# Nanobody variants against a UPF0033 domain-containing protein from Bacillota

The starting design is a nanobody (VHH) that meets its target, a UPF0033 domain-containing protein from Bacillota, with all three CDR loops and part of its framework. Structures and binding changes alike come from computed predictions, not measurements.

Target sequence: MEIKIDLTGEVCPVPLWRVQEELKKLQPGDKITVITDFSRSVRNIVDLAVRLKYEYDLEEISPGIWEVSVIKG

Starting design: QVQLQESGGGLVQPGGSLRLSCIASGRTDLIYITGWFRQVPGKERTFVSGIDWVEGTPYYVNSVKGRFTISRDRAKNTVYLQMNSLKPEDTAVYYCAASVINDIHVYWGQGTQVTVSS

The predicted pose of the binder on its target:
Amino acid sequence: MEIKIDLTGEVCPVPLWRVQEELKKLQPGDKITVITDFSRSVRNIVDLAVRLKYEYDLEEISPGIWEVSVIKG
Amino acid sequence: QVQLQESGGGLVQPGGSLRLSCIASGRTDLIYITGWFRQVPGKERTFVSGIDWVEGTPYYVNSVKGRFTISRDRAKNTVYLQMNSLKPEDTAVYYCAASVINDIHVYWGQGTQVTVSS
Repeated sequence: MEIKIDLTGEVCPVPLWRVQEELKKLQPGDKITVITDFSRSVRNIVDLAVRLKYEYDLEEISPGIWEVSVIKG
Repeated sequence: QVQLQESGGGLVQPGGSLRLSCIASGRTDLIYITGWFRQVPGKERTFVSGIDWVEGTPYYVNSVKGRFTISRDRAKNTVYLQMNSLKPEDTAVYYCAASVINDIHVYWGQGTQVTVSS
């Protein structure tokens, strides 16, 4: 299962906390992808994934707009 | 894990001020972000303000910039929200929230009511 959420316009820590909220509902192997225009949120989400040992992917899809994915491990 | 307890809510006139406090206990050494959300009955919780626990960088929703100030005292395990120039639109239950290292859960307090009314 994959969830994709557009969080452009939201500031830290909102995108991080939204990712945490959705990860709680997901099963191992499921994926959440968020779009954010706030670079601090990208760092927070990647740091979360690294600490939890979940796989992640990051792409700047246009200037100042990032797509961040986390797979629940 | 952490437990969060809010205080400082109450009834105030428009233009007035309140200071909210949130005391954290438990594994407070693991906290890295804290903040405040608010909720009006029948609606979802909405972001008000947040702060990096170590670095102290504050964040605000646009509607409160210049009126609200978030701060934290790491020695007391407390985050504060100074609310000035209060408006009826600020009426809500205010919730403290925190994220800790090594946990996917966001921790929430029980909430404190803020009512701005003439």

Residues are numbered sequentially along each chain, not by an antibody scheme. Binder I33, F37, A97, S99 and V106 surround the target's helical W17, while binder F47 and Y59 cover the target loop residues V11, C12, P13 and F38. In CDR3, I101 rests against target R51, and I104 lies against target L23, K24 and L52. Binder D52 and E55 form salt bridges with target R40. This design is the first running best.

1. The binder is altered by A97D, and its predicted grip on the target is greatly loosened. A97, at the base of CDR3, lies against target W17, whereas the mutant cannot be placed reliably on the target. Burying a charge beside the indole ring is probably costly.

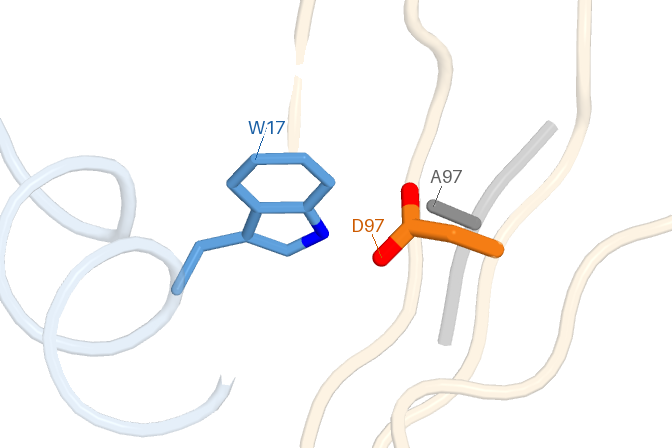
A97D beside target W17, with the old side chain in gray, the new one in orange and target residues in blue. Throughout, dashed lines are the polar contacts of just the one model drawn; the discussion ignores those that don't recur across predictions.

2. I101Y probably makes little difference to predicted binding. Both isoleucine and tyrosine rest against target R51, so the ring and hydroxyl find no new partner. The running best keeps I101.

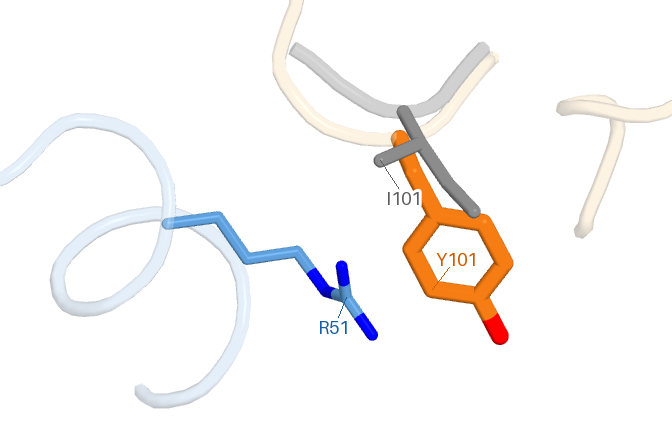
I101Y and target R51.

3. Swapping in I104V is expected to leave a weaker binder. Valine keeps the backbone hydrogen bond to target Q20 and leans on Q20 and L23, but no longer reaches K24 or L52. The shorter side chain seems to underfill this patch.

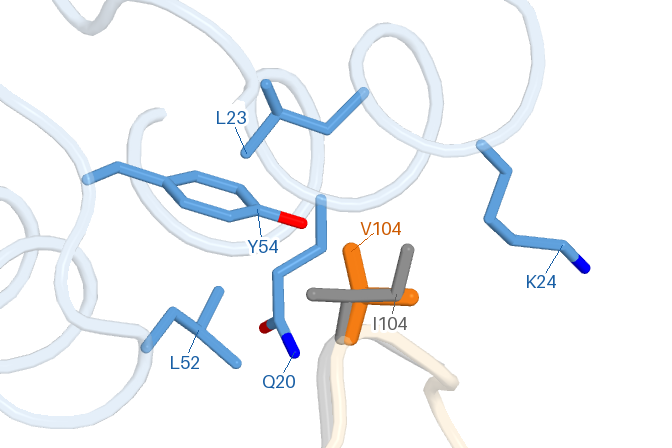
I104V with target Q20, L23, K24, L52 and Y54.

4. I33V on the binder: predicted binding is down against the running best. Both residues at this CDR1 position touch target P13 and W17. The contacts do not explain the loss, though valine offers less nonpolar surface.

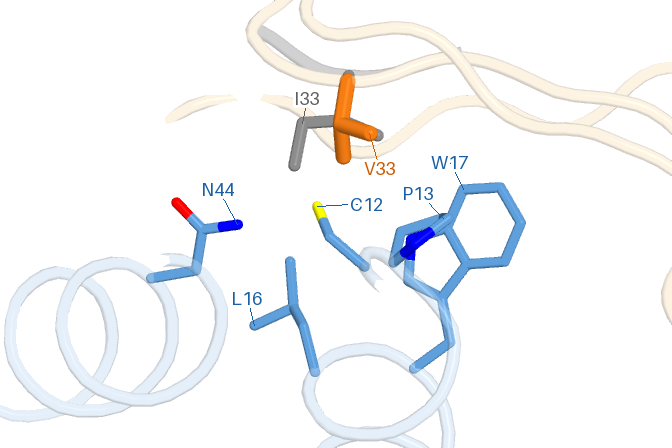
I33V with target C12, P13, L16, W17 and N44.

5. The binder is altered by G50P, and its modelled grip is much weakened. G50 in CDR2 only grazes target P13, and the proline mutant has no dependable placement. Proline may crowd the target loop or distort the binder's backbone.

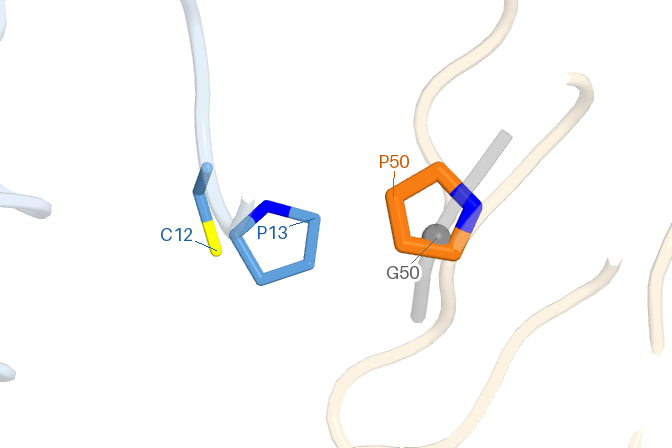
G50P near target C12 and P13.

6. I101F/I104T probably impairs binding, according to the model. The original isoleucines touch target R51 and the L23, K24 and L52 patch, respectively. The mutant's position is too uncertain to assign new contacts, and neither swap can be singled out from this result.

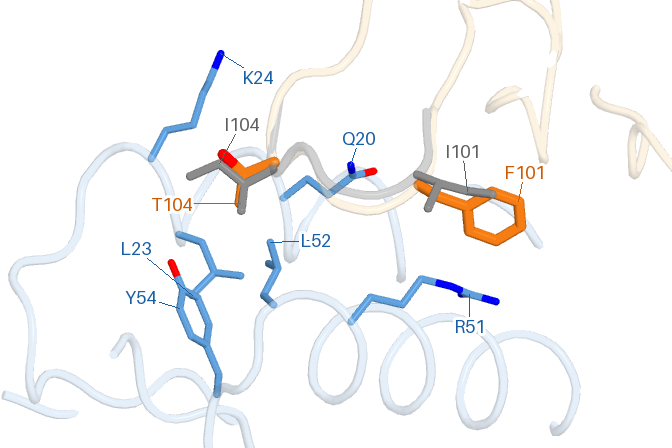
I101F/I104T with target Q20, L23, K24, R51, L52 and Y54.

7. Swapping in I33L/D103G is predicted to give a weaker binder. Leucine adds target C12 to the P13 and W17 contacts, while position 103 only brushes the target either way. Binder S99 also settles against target W17, and the I101 backbone bonds to target R51. These gains leave the decline unexplained.

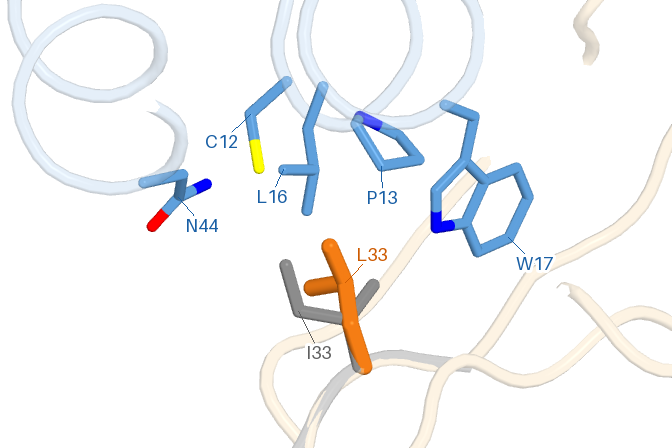
I33L with target C12, P13, L16, W17 and N44.

8. I104T on the binder: computed binding falls below the running best. Threonine retains the backbone bond to target Q20 and the contact with L52, but gives up L23 and K24. Like valine, it is probably too short, and its hydroxyl is ill suited to a leucine-lined patch. This swap could account for the decline in mutant 6.

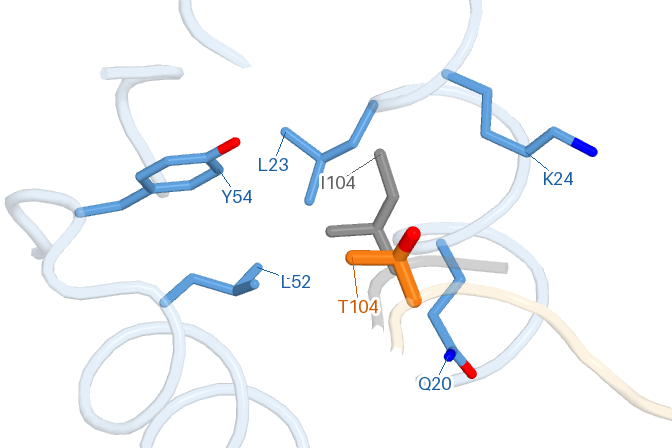
I104T with target Q20, L23, K24, L52 and Y54.

9. The binder is altered by I33Y, and its predicted grip tightens. Tyrosine keeps target P13 and W17, extends to C12, L16 and N44, and hydrogen-bonds to N44. Nearby, binder Y32 also bonds to target N44, while binder S99 loses its bond to target Q20 but settles against W17. The ring appears to fill space between the target's loop and helices, with its hydroxyl reaching a polar partner. This mutant becomes the running best.

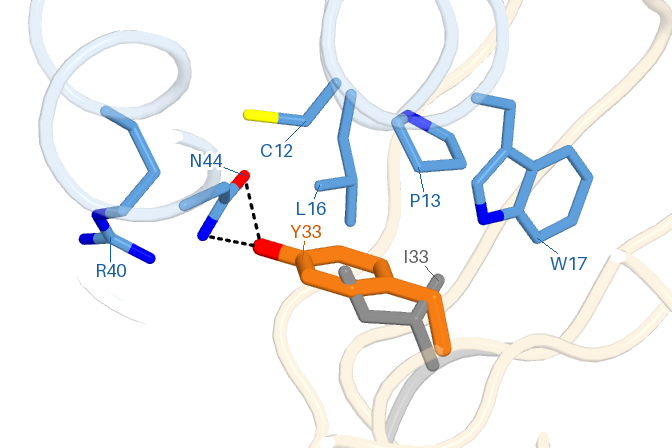
I33Y with target C12, P13, L16, W17, R40 and N44.

10. Y32Q/V106I probably improves modelled binding. Y32 lies against target L16 and N44 and bonds to N44 and D47, whereas glutamine only skims L16 and Q20. The binder's D103 backbone also loses a bond to target Q20. I106 touches target W17 and Q20 as valine does, perhaps more snugly, but the contacts do not explain the gain or credit either swap. Both are carried forward.

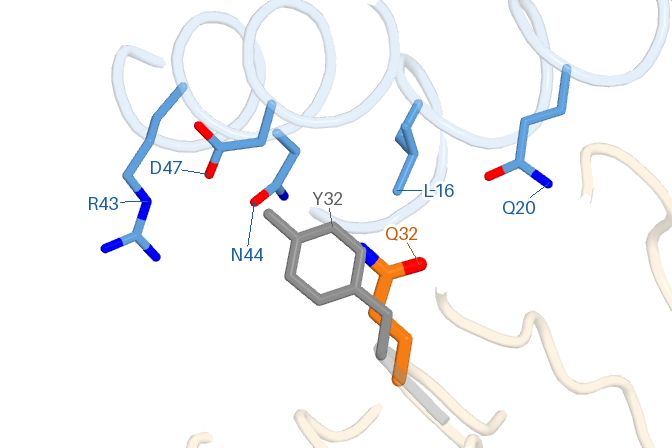
Y32Q with target L16, Q20, R43, N44 and D47.

11. Swapping in N102W/I106Y is expected to leave a far weaker binder. N102 makes only marginal contact with target R51, while I106 sits against target W17 and Q20. With both aromatics present, the model finds no convincing arrangement. Crowding is plausible, but either swap could be responsible.

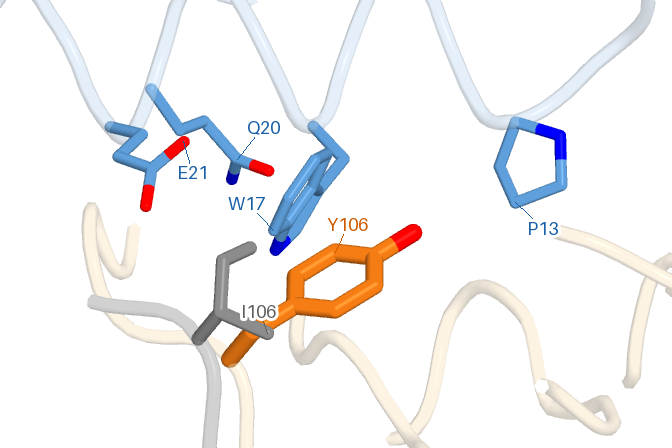
I106Y with target P13, W17, Q20 and E21.

12. A97Y/S99N on the binder: predicted binding is sharply down from the running best. Y97 meets target P13 instead of W17, and N99 lacks serine's hydrogen bond to W17, only brushing L16 and Q20. Binder Y33 loses target W17 while binder W108 picks it up, and the backbone bond to target Q20 passes from I104 to D103. The interface appears to shift around the tryptophan.

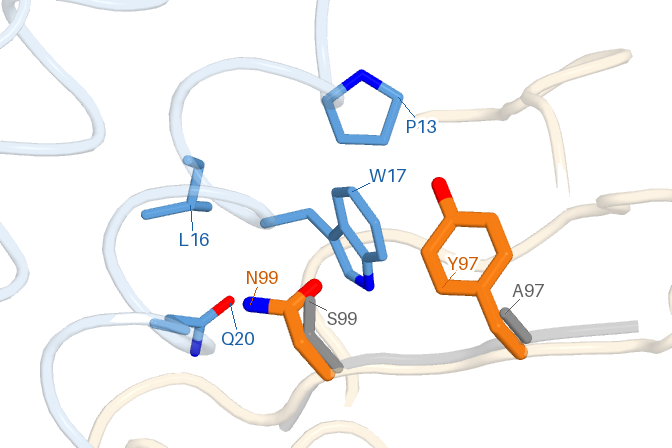
A97Y/S99N with target P13, L16, W17 and Q20.

13. The binder is altered by Y33I/I104Q, and its computed grip slackens greatly. Isoleucine at 33 retains only target P13 and W17, undoing the tyrosine's reach. Q104 keeps the backbone bond to target Q20, touches L52 and bonds to Y54, but leaves L23 and K24. Binder Y59 also loses target V11. Both swaps plausibly contribute.

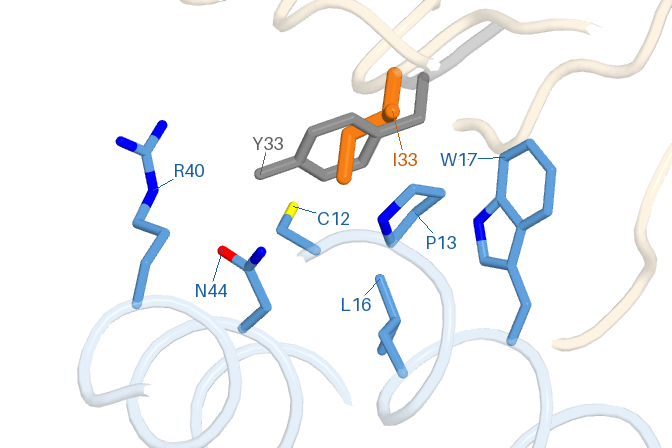
Y33I with target C12, P13, L16, W17, R40 and N44.

14. S99N probably strengthens binding in the model. Asparagine preserves serine's contact and hydrogen bond with target W17 and adds a bond to Q20, its amide apparently spanning both. The loss in mutant 12 therefore points to A97Y, alone or in combination. S99N joins the running best.

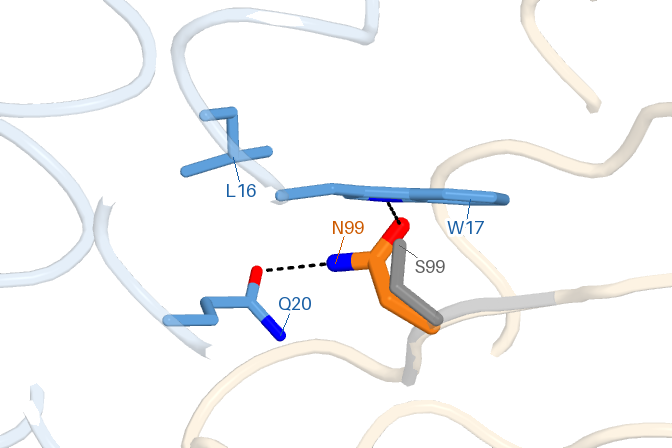
S99N with target L16, W17 and Q20.

15. Swapping in G50L/I104V is predicted to give a much weaker binder. L50 presses against target P13 and W17, and binder Y59 replaces F47 on P13. V104 holds only target K24, ceding the Q20 backbone bond to binder D103. I104V alone causes a milder predicted loss in the starting design, so leucine may add to it by intruding where glycine leaves room.

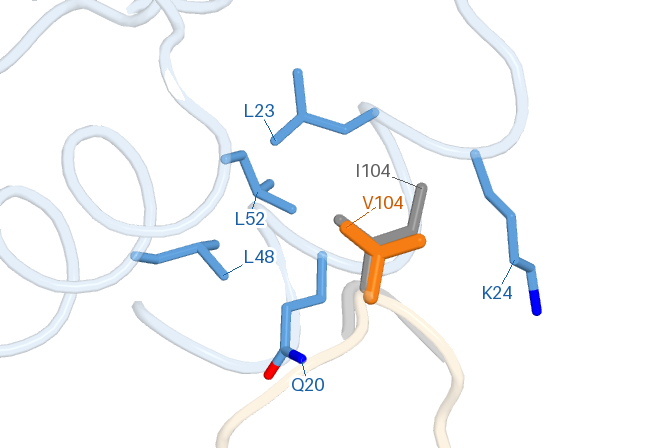
I104V with target Q20, L23, K24, L48 and L52.

16. Y33S/N102I on the binder: expected binding drops far below the running best. Serine bonds to target W17 but forfeits the tyrosine's broad contact and its bond to N44. I102 grazes target R51 and L52, where asparagine has no lasting contact, and the binder's D103 backbone gains a bond to target Q20. Losing the ring is the likelier cause, though it is not isolated.

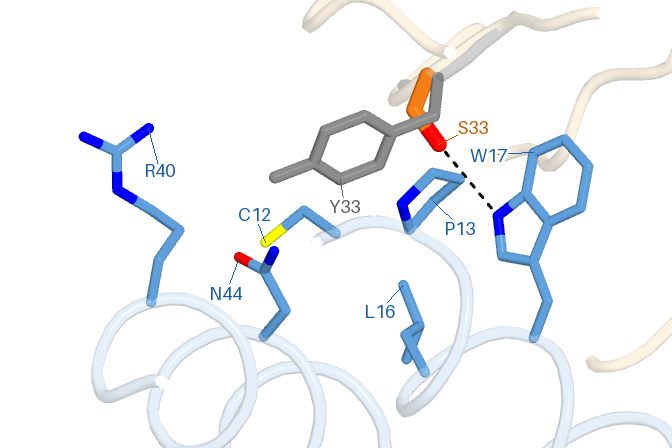
Y33S with target C12, P13, L16, W17, R40 and N44.

17. The binder is altered by N99R/D103N, and its predicted grip is greatly reduced. N99 bonds to target W17 and Q20, while D103 lightly touches target Q20 and L48. The mutant cannot be positioned with confidence. Arginine may be too long for the site, and both swaps add net positive charge near target K24 and R51.

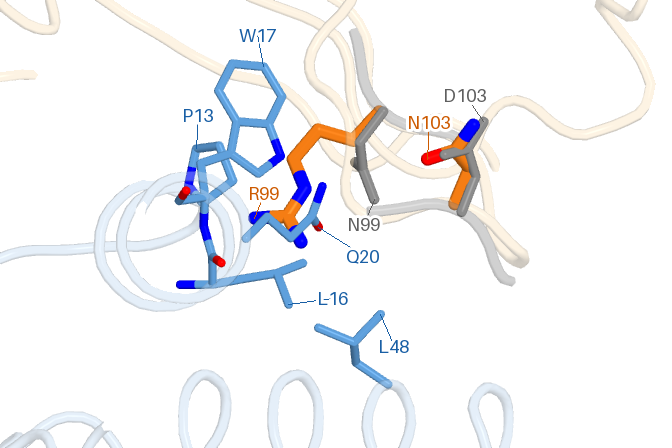
N99R/D103N, laid onto the earlier design's pose, with target P13, L16, W17, Q20 and L48.

The overall best is mutant 14, which carries Y32Q/I33Y/S99N/V106I. It is predicted to bind far better than the starting design, and its interface is modelled with confidence.

Final design: QVQLQESGGGLVQPGGSLRLSCIASGRTDLIQYTGWFRQVPGKERTFVSGIDWVEGTPYYVNSVKGRFTISRDRAKNTVYLQMNSLKPEDTAVYYCAANVINDIHIYWGQGTQVTVSS

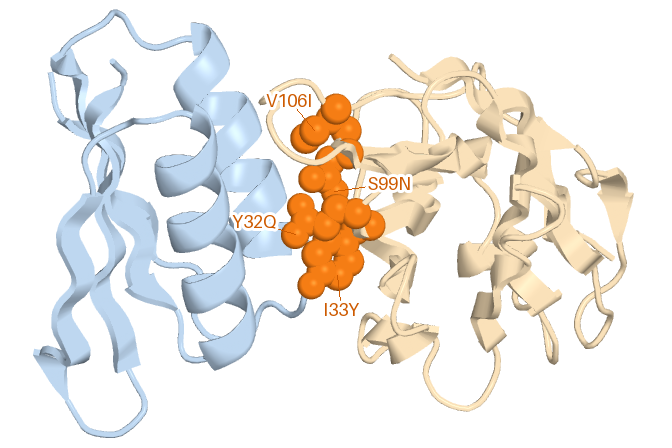
The whole final complex, with the target in pale blue, the binder in pale orange and side chains that differ from the start as orange spheres.

The predictions favor a binder that closely encloses target W17. They prefer tyrosine at binder position 33, reaching from target P13 to N44, and asparagine at 99, bonding to target W17 and Q20. Binder F37, a small A97 and an aliphatic I106 complete the enclosure, although I106 is favored only jointly with Q32. On either side, the aromatic F47 and Y59 cover the target's V11 to P13 loop, and isoleucine at 104 spans target L23, K24 and L52 while its backbone bonds to Q20. Position 101 accepts isoleucine or tyrosine against target R51.

The predictions disfavor smaller residues at 33, shorter or polar ones at 104, charge or bulk at 97, and proline in place of G50. Leucine at 50, arginine at 99 and tyrosine at 106 also look risky, though each appears only alongside another swap.